# Side-chain swaps in a nanobody against a Clostridium phage-related protein

The target was a phage-related protein from Clostridium, possibly a single domain of it.

Target sequence: MNKLSTVLQPTGVEVSRLNYAGTADPYIVWFIYNENGEAFAENVEIETGYYIQVDIYTKGDFTSLYKQVLELMTAAGYYRTFTTETYEADTKLNHKIIRFKYVESSQN

The binder was a nanobody of 115 residues, numbered here sequentially rather than by an antibody scheme.

Starting sequence: QLQLVESGGGLVQAGGSMRLSCAASRNIRNYQVGWHRQAPGKQRELVAKIIKSIISYADSVKGRFTISRDNTKNTVYLQMNSLKVEDTAVYYCAALDMRKSVTYWGQGTQVTVSS

Co-folded model of the target and the binder:
């Protein structure tokens, strides 16, 4: 599994895992919110699912950046499972929330 | 393994145009493909790259060069217009596998711009 900073580099925006303490606009934060067994053989986990959240924060419109994130994550083998959006009143930022799933073999 | 073959290089006068091709041995729809160049005595530099709908250029070539892709032919192109002597270099095609973070390189094609 590649670090998402590498996957999302073509967007040209700041990408951080878990948190961001800088001043960029827009910026992206990502984290693993769940990790589960997805497939079993003889009661042994043989595939692991990684569940990734990608957060876009901006004072402006995130539509173009969201499309880029979808394209890059799909090219890297992730697929979107959920998306929503909200406004963060404390920081005065628009917030696009995107969740992805990635499955890989557990036996390595 | 992914194989990349560049073609289309040669000698051209300043102000002229040339199109480079990078033919891949298999489907590259999920690869980030880039053109790099290396002039004598200089470090290799990124010129242009494309992944899905996302395209970027080095400042030195913006407005003069255009990268494009034909998925039906597994080929990426670099259209170079308004060529300058400074564009003289060996041009390399590189493809980054977005899933494995592995980069494949072609052998390069020479572009020579004469004044």

The site was mainly helical, with target Val7, Gln9 and Pro10 in one stretch and Gln68, Glu71, Leu72, Ala75 and Ala76 in another. All three binding loops of the nanobody (CDR1, CDR2 and CDR3) reached this mix of nonpolar and polar residues.

Every structure and binding outcome here was predicted, with no measurements behind it. Each round made one or two swaps in the running best, initially the starting design.

## Round 1: Ser53 to Arg and Ser101 to Lys

Set against Ser53 to Arg with Ser101 to Lys, the running best held a large advantage in predicted binding. Ser53 in CDR2 had hydrogen-bonded to target Glu71, while Ser101 in CDR3 had no stable partner. The variant could not be placed reliably. Losing that bond may have mattered, but neither swap was tested alone.

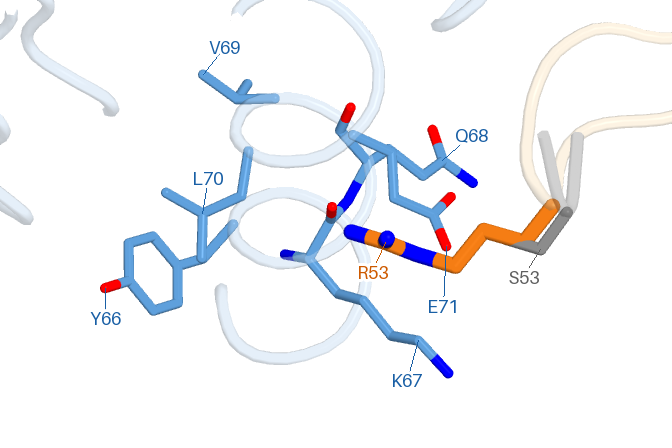
Ser53 to Arg, overlaid on the earlier pose near target Gln68 and Glu71, with the old side chain gray, the new one orange and target residues blue. Only one of the repeated predictions is pictured each time, with dashes for its possible hydrogen bonds; the text goes by what most predictions agree on, which may be fewer bonds.

## Round 2: Lys52 to Arg

Lys52 to Arg gave a far better predicted binder, which became the running best. Both side chains at this CDR2 position lay against target Glu71 and Ala75, so the contacts alone did not explain the gain. Arginine's broad, flat charged group may have fitted better beside the glutamate.

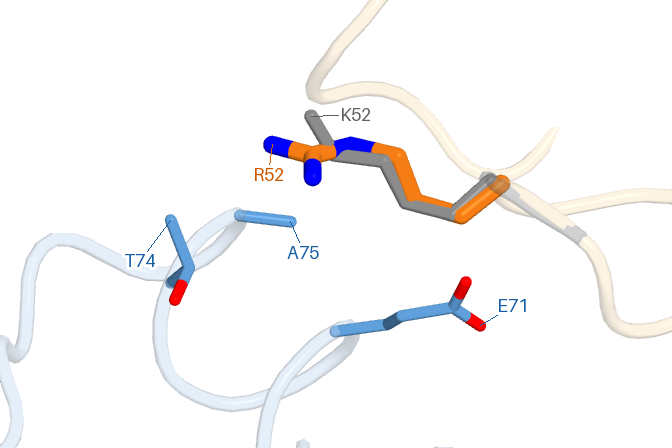
Lys52 to Arg beside target Glu71, Thr74 and Ala75.

## Round 3: Ser101 to Arg

Next came Ser101 to Arg, which neither raised nor lowered predicted affinity appreciably and was not kept. Serine had grazed target Thr6, and arginine rested against it, but binder Met98 lost its contact with target Val7. The two effects may have cancelled.

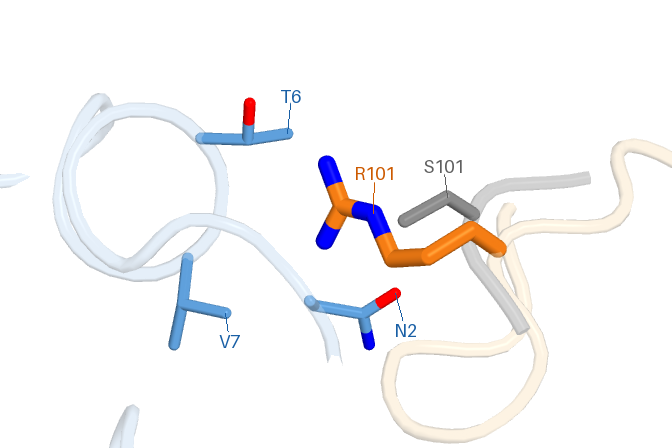
Ser101 to Arg near target Asn2, Thr6 and Val7.

## Round 4: Asn30 to Val

Given Asn30 to Val, the nanobody was expected to bind far worse. Asn30 in CDR1 had sat against target Ala75, and the variant had no dependable pose. Valine usually suits an alanine neighbour, so asparagine's polarity or its influence on loop shape may have mattered more.

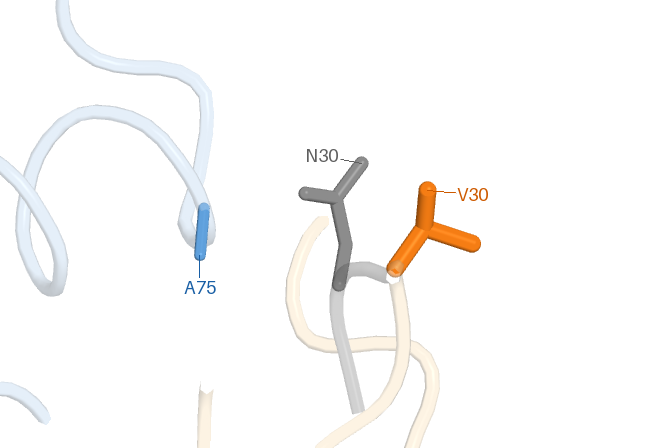
Asn30 to Val beside target Ala75.

## Round 5: Ser53 to Ile and Ile54 to Leu

The variant carrying Ser53 to Ile and Ile54 to Leu had far lower computed affinity. Leucine retained Ile54's contacts with target Pro10, Gln68 and Leu72. Ile53, lacking a hydroxyl, gave up the hydrogen bond to target Glu71, although binder Arg52 gained a salt bridge to it. The missing hydrogen bond was a plausible cause, but leucine's different branching could also have contributed.

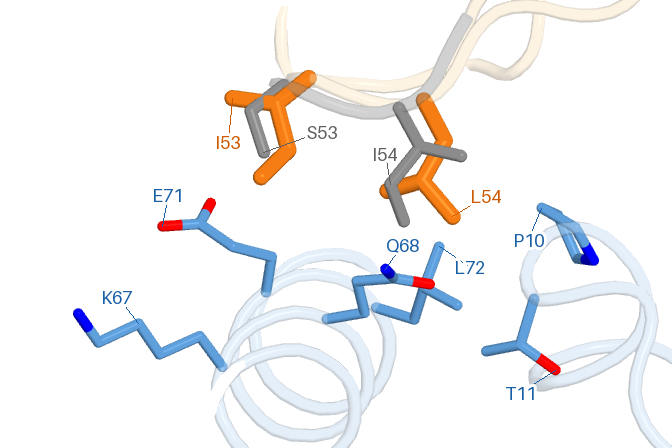
Ser53 to Ile and Ile54 to Leu near target Pro10, Gln68, Glu71 and Leu72.

## Round 6: Ile54 to Gln

With Ile54 to Gln, predicted affinity worsened sharply. Isoleucine had spanned both stretches of the site, touching target Pro10, Gln68 and Leu72, whereas the variant's placement was uncertain. A polar amide probably suited this largely nonpolar patch poorly.

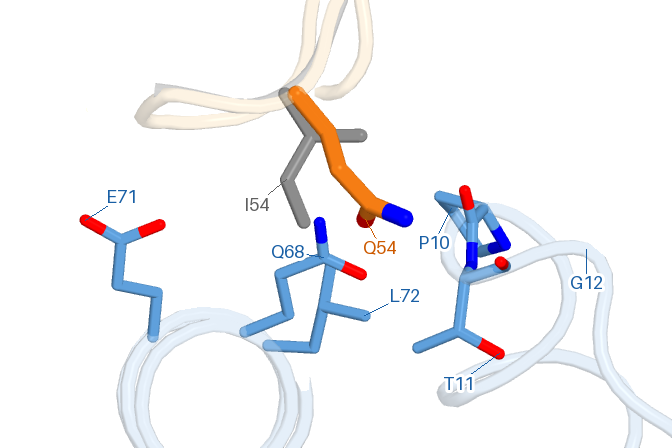
Ile54 to Gln, overlaid on the earlier pose near target Pro10, Gln68 and Leu72.

## Round 7: Met98 to Leu

Between Met98 to Leu and the running best, predicted binding favored the running best. In CDR3, leucine kept methionine's contacts with target Ala75 and Ala76 but lost Val7. The longer, unbranched methionine seemed better able to reach both stretches.

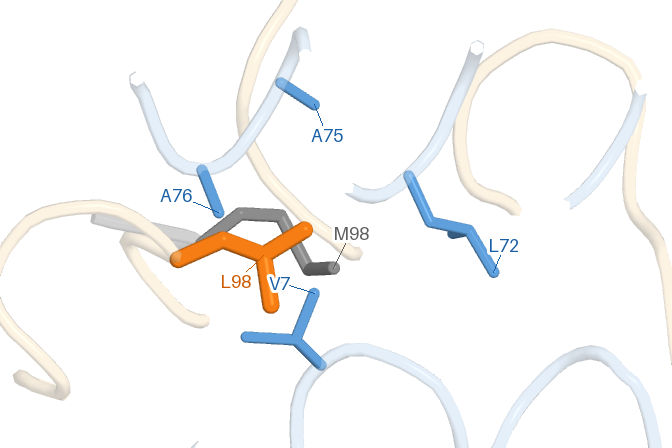
Met98 to Leu among target Val7, Leu72, Ala75 and Ala76.

## Round 8: Ile54 to Pro

Ile54 to Pro made a far poorer predicted binder. No trustworthy arrangement replaced isoleucine's fit against target Pro10, Gln68 and Leu72. Although nonpolar, proline has less reach and constrains the backbone, and either trait could have disturbed CDR2.

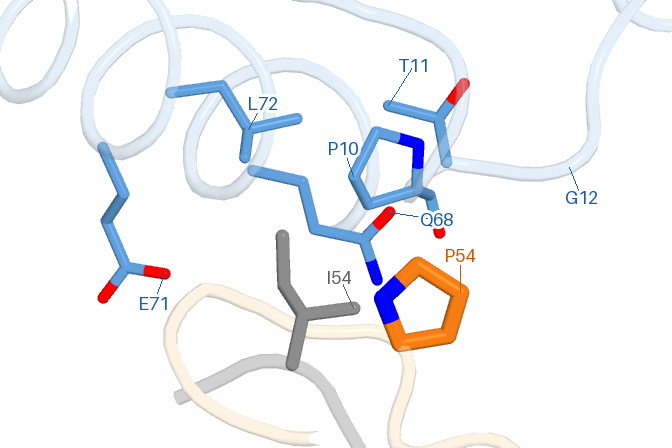
Ile54 to Pro, overlaid on the earlier pose near target Pro10, Gln68 and Leu72.

## Round 9: Arg52 to Phe and Met98 to Leu

Arg52 to Phe was paired with Met98 to Leu, and modelled affinity was greatly lowered. Phenylalanine kept target Glu71 and Ala75 and added Leu72, but binder Ser53 lost its hydrogen bond, and Leu98 again missed target Val7. Leucine alone had cost less, suggesting that the uncharged ring did further harm around Glu71.

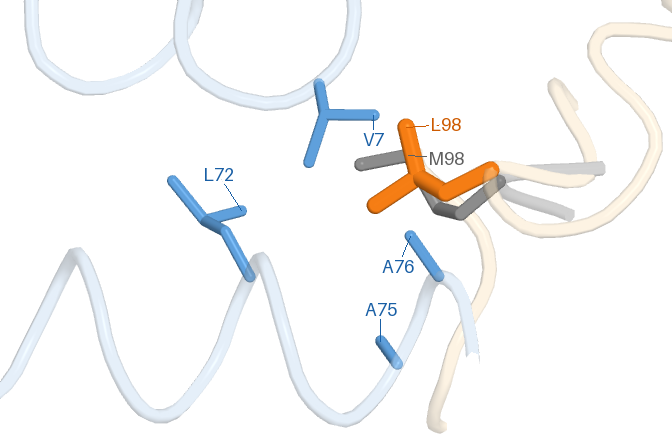
Met98 to Leu near target Val7, Leu72, Ala75 and Ala76.

## Round 10: Arg52 to Asn and Ser101 to Lys

Given Arg52 to Asn and Ser101 to Lys, the nanobody was predicted to bind far worse. Arg52 had covered target Glu71 and Ala75, Ser101 had only brushed Thr6, and the variant found no convincing pose. Asparagine's shorter, neutral side chain was a reasonable suspect, though the pairing left the cause open.

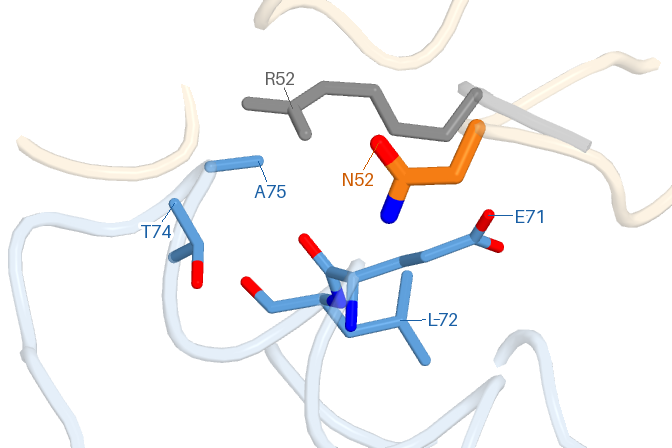
Arg52 to Asn, overlaid on the earlier pose near target Glu71 and Ala75.

## Round 11: Ile51 to Met and Arg99 to Val

For the variant with Ile51 to Met and Arg99 to Val, expected affinity was far lower. Ile51 in CDR2 had pressed against target Pro10 and Leu72, and Arg99 in CDR3 against Ala76 and the loop residue Gly77. With both changed and no reliable pose, their effects could not be separated.

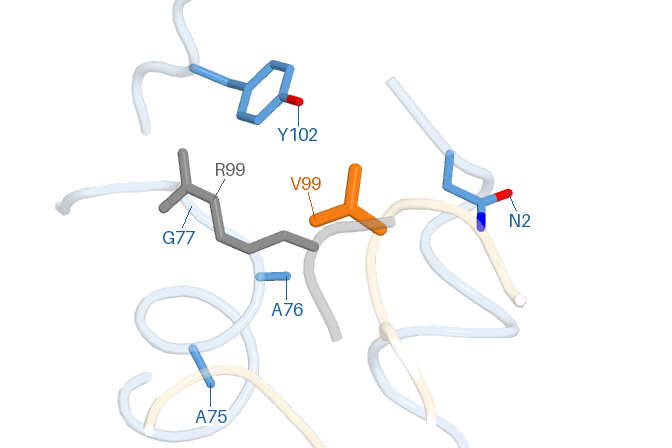
Arg99 to Val near target Ala76, Gly77 and Tyr102.

## Round 12: Gln32 to Pro

After Gln32 to Pro, computed affinity worsened greatly. This CDR1 glutamine had only skimmed target Pro10, yet the variant could not be positioned with confidence. So light a contact hardly explained the loss, and proline may instead have distorted the binder's backbone.

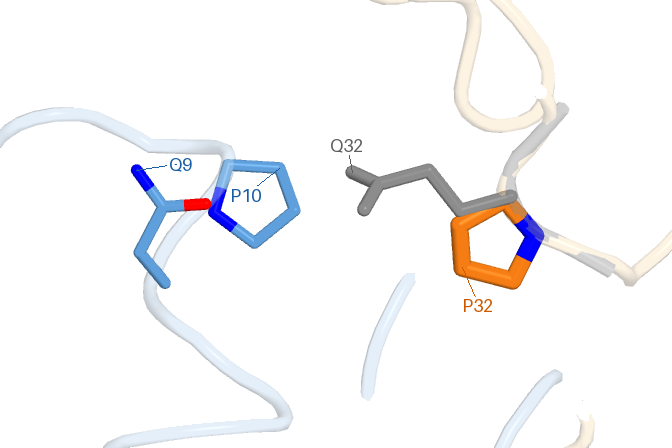
Gln32 to Pro, overlaid on the earlier pose near target Gln9 and Pro10.

## Round 13: Arg99 to Lys

Arg99 to Lys against the running best was roughly a tie in predicted binding, and arginine stayed. Lysine held on to target Ala76 but not Gly77, suggesting that another long, positive side chain could serve and that the glycine contact mattered little.

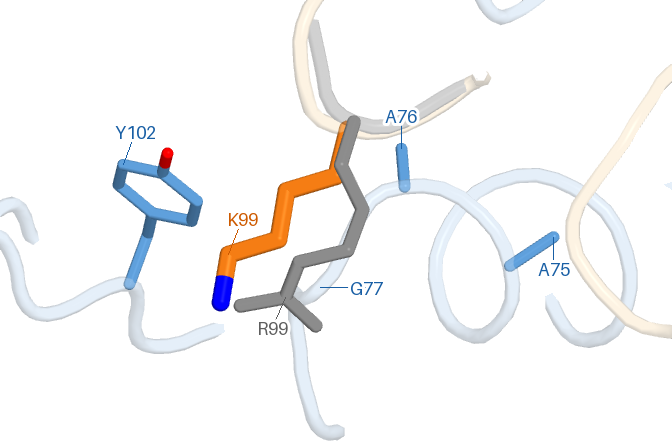
Arg99 to Lys near target Ala76, Gly77 and Tyr102.

## Round 14: Arg52 to Thr

Arg52 to Thr produced a far poorer binder in the predictions. Arginine had lain along target Glu71 and Ala75, while the variant's position was unresolved. Threonine lacks both reach and charge, and the earlier lysine comparison suggested that arginine's shape counted too.

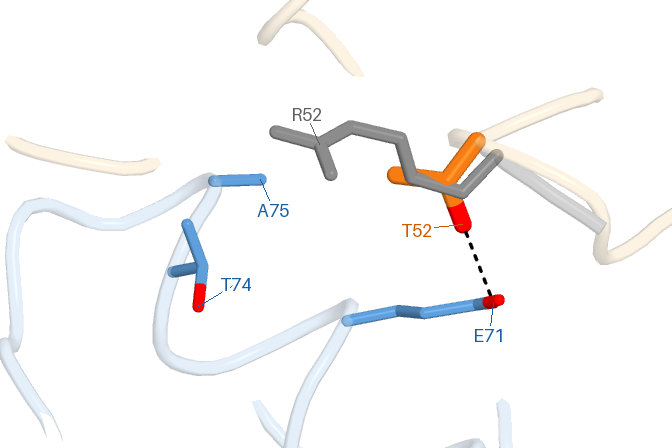
Arg52 to Thr beside target Glu71, Thr74 and Ala75.

## Round 15: Lys100 to Thr and Val102 to Glu

Lys100 to Thr came with Val102 to Glu. Predicted affinity was raised, and both entered the running best. Neither CDR3 position touched the target consistently before or after, so direct contacts did not explain the gain. A change in loop shape or charge was possible, with neither swap separately credited.

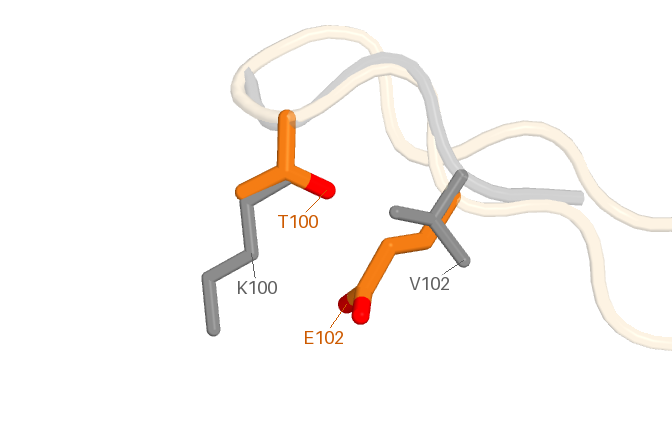
Lys100 to Thr and Val102 to Glu, with no target residue close enough to draw.

## Round 16: Ile51 to Thr

With Ile51 to Thr, the nanobody was expected to bind far worse. Isoleucine had nestled against target Pro10 and Leu72, and the variant had no well-defined placement. Threonine keeps the branching but is smaller and polar, which suggested a need for nonpolar bulk.

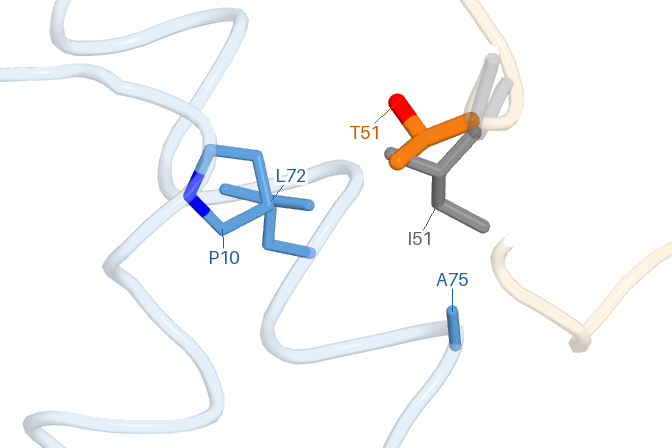
Ile51 to Thr, overlaid on the earlier pose near target Pro10, Leu72 and Ala75.

## Round 17: Arg99 to Phe

The Arg99 to Phe variant had lower predicted affinity. In the running best, arginine now touched only target Ala76. Phenylalanine traded that for Gly77 and a backbone hydrogen bond to target Lys3. Since lysine had been tolerated, losing the positive charge or the Ala76 contact may have outweighed the new bond.

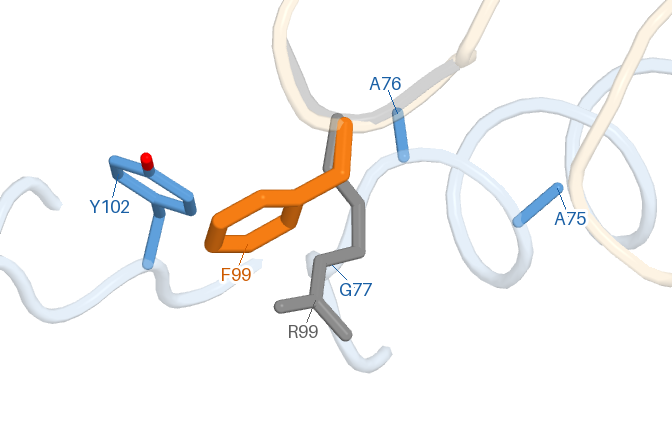
Arg99 to Phe near target Ala76, Gly77 and Tyr102.

## Round 18: Ser101 to Leu

With Ser101 to Leu, predicted affinity improved, and the swap was kept. Serine had by now formed a hydrogen bond to target Asn2. Leucine instead settled against helical target residues Lys3 and Thr6, and binder Arg99 gained a backbone hydrogen bond to Lys3. Arg101 had reached Thr6 without benefit, so leucine's nonpolar fit and the added bond may have made the difference.

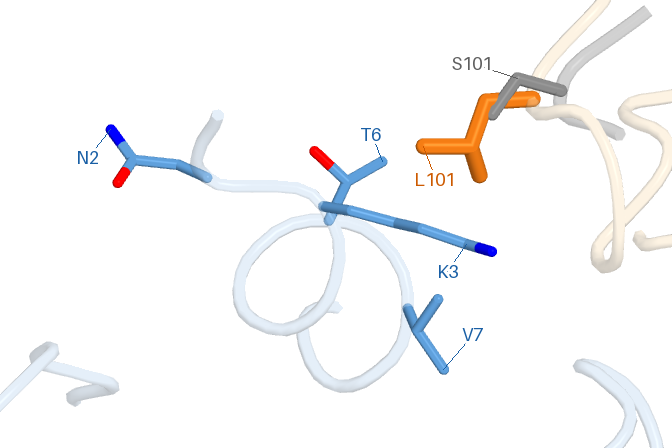
Ser101 to Leu near target Asn2, Lys3, Thr6 and Val7.

## The overall best design

The final design carried Lys52 to Arg, Lys100 to Thr, Ser101 to Leu and Val102 to Glu. Its interface was modelled with confidence, and it was predicted to bind far better than the start.

Final sequence: QLQLVESGGGLVQAGGSMRLSCAASRNIRNYQVGWHRQAPGKQRELVAKIIRSIISYADSVKGRFTISRDNTKNTVYLQMNSLKVEDTAVYYCAALDMRTLETYWGQGTQVTVSS

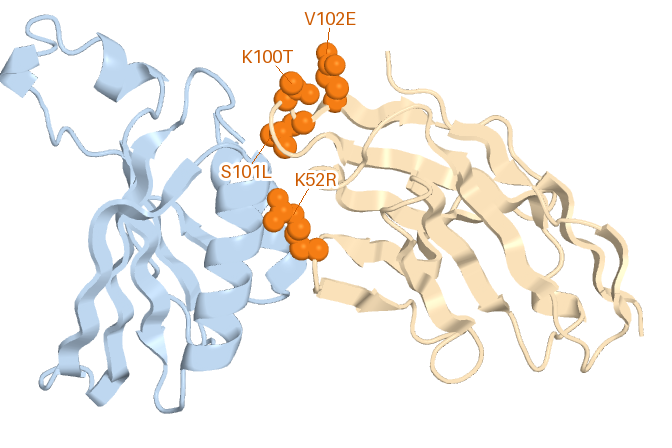
The whole final complex, with the target pale blue, the binder pale orange and side chains that differ from the start as orange spheres.

## What this target wants from a binder

In CDR2, the predictions favored nonpolar isoleucines at 51 and 54 over target Pro10 and Leu72, arginine at 52 along Glu71 and Ala75, and a small hydrogen-bonding serine at 53 facing Glu71. Binder Lys49 also hydrogen-bonded to target Gln9, but was never varied.

In CDR3, they favored methionine at 98 reaching target Val7, a long positive side chain at 99 against Ala76, and leucine at 101 against Lys3 and Thr6. Binder Thr100 and Glu102 were favored as a pair, without steady target contact.

The predictions argued against polar replacements at binder 51 or 54, proline at 32 or 54, valine at 30, leucine at 98, phenylalanine at 99 and any tested substitute for Arg52. Added contacts did not rescue variants that gave up Ser53's hydrogen bond.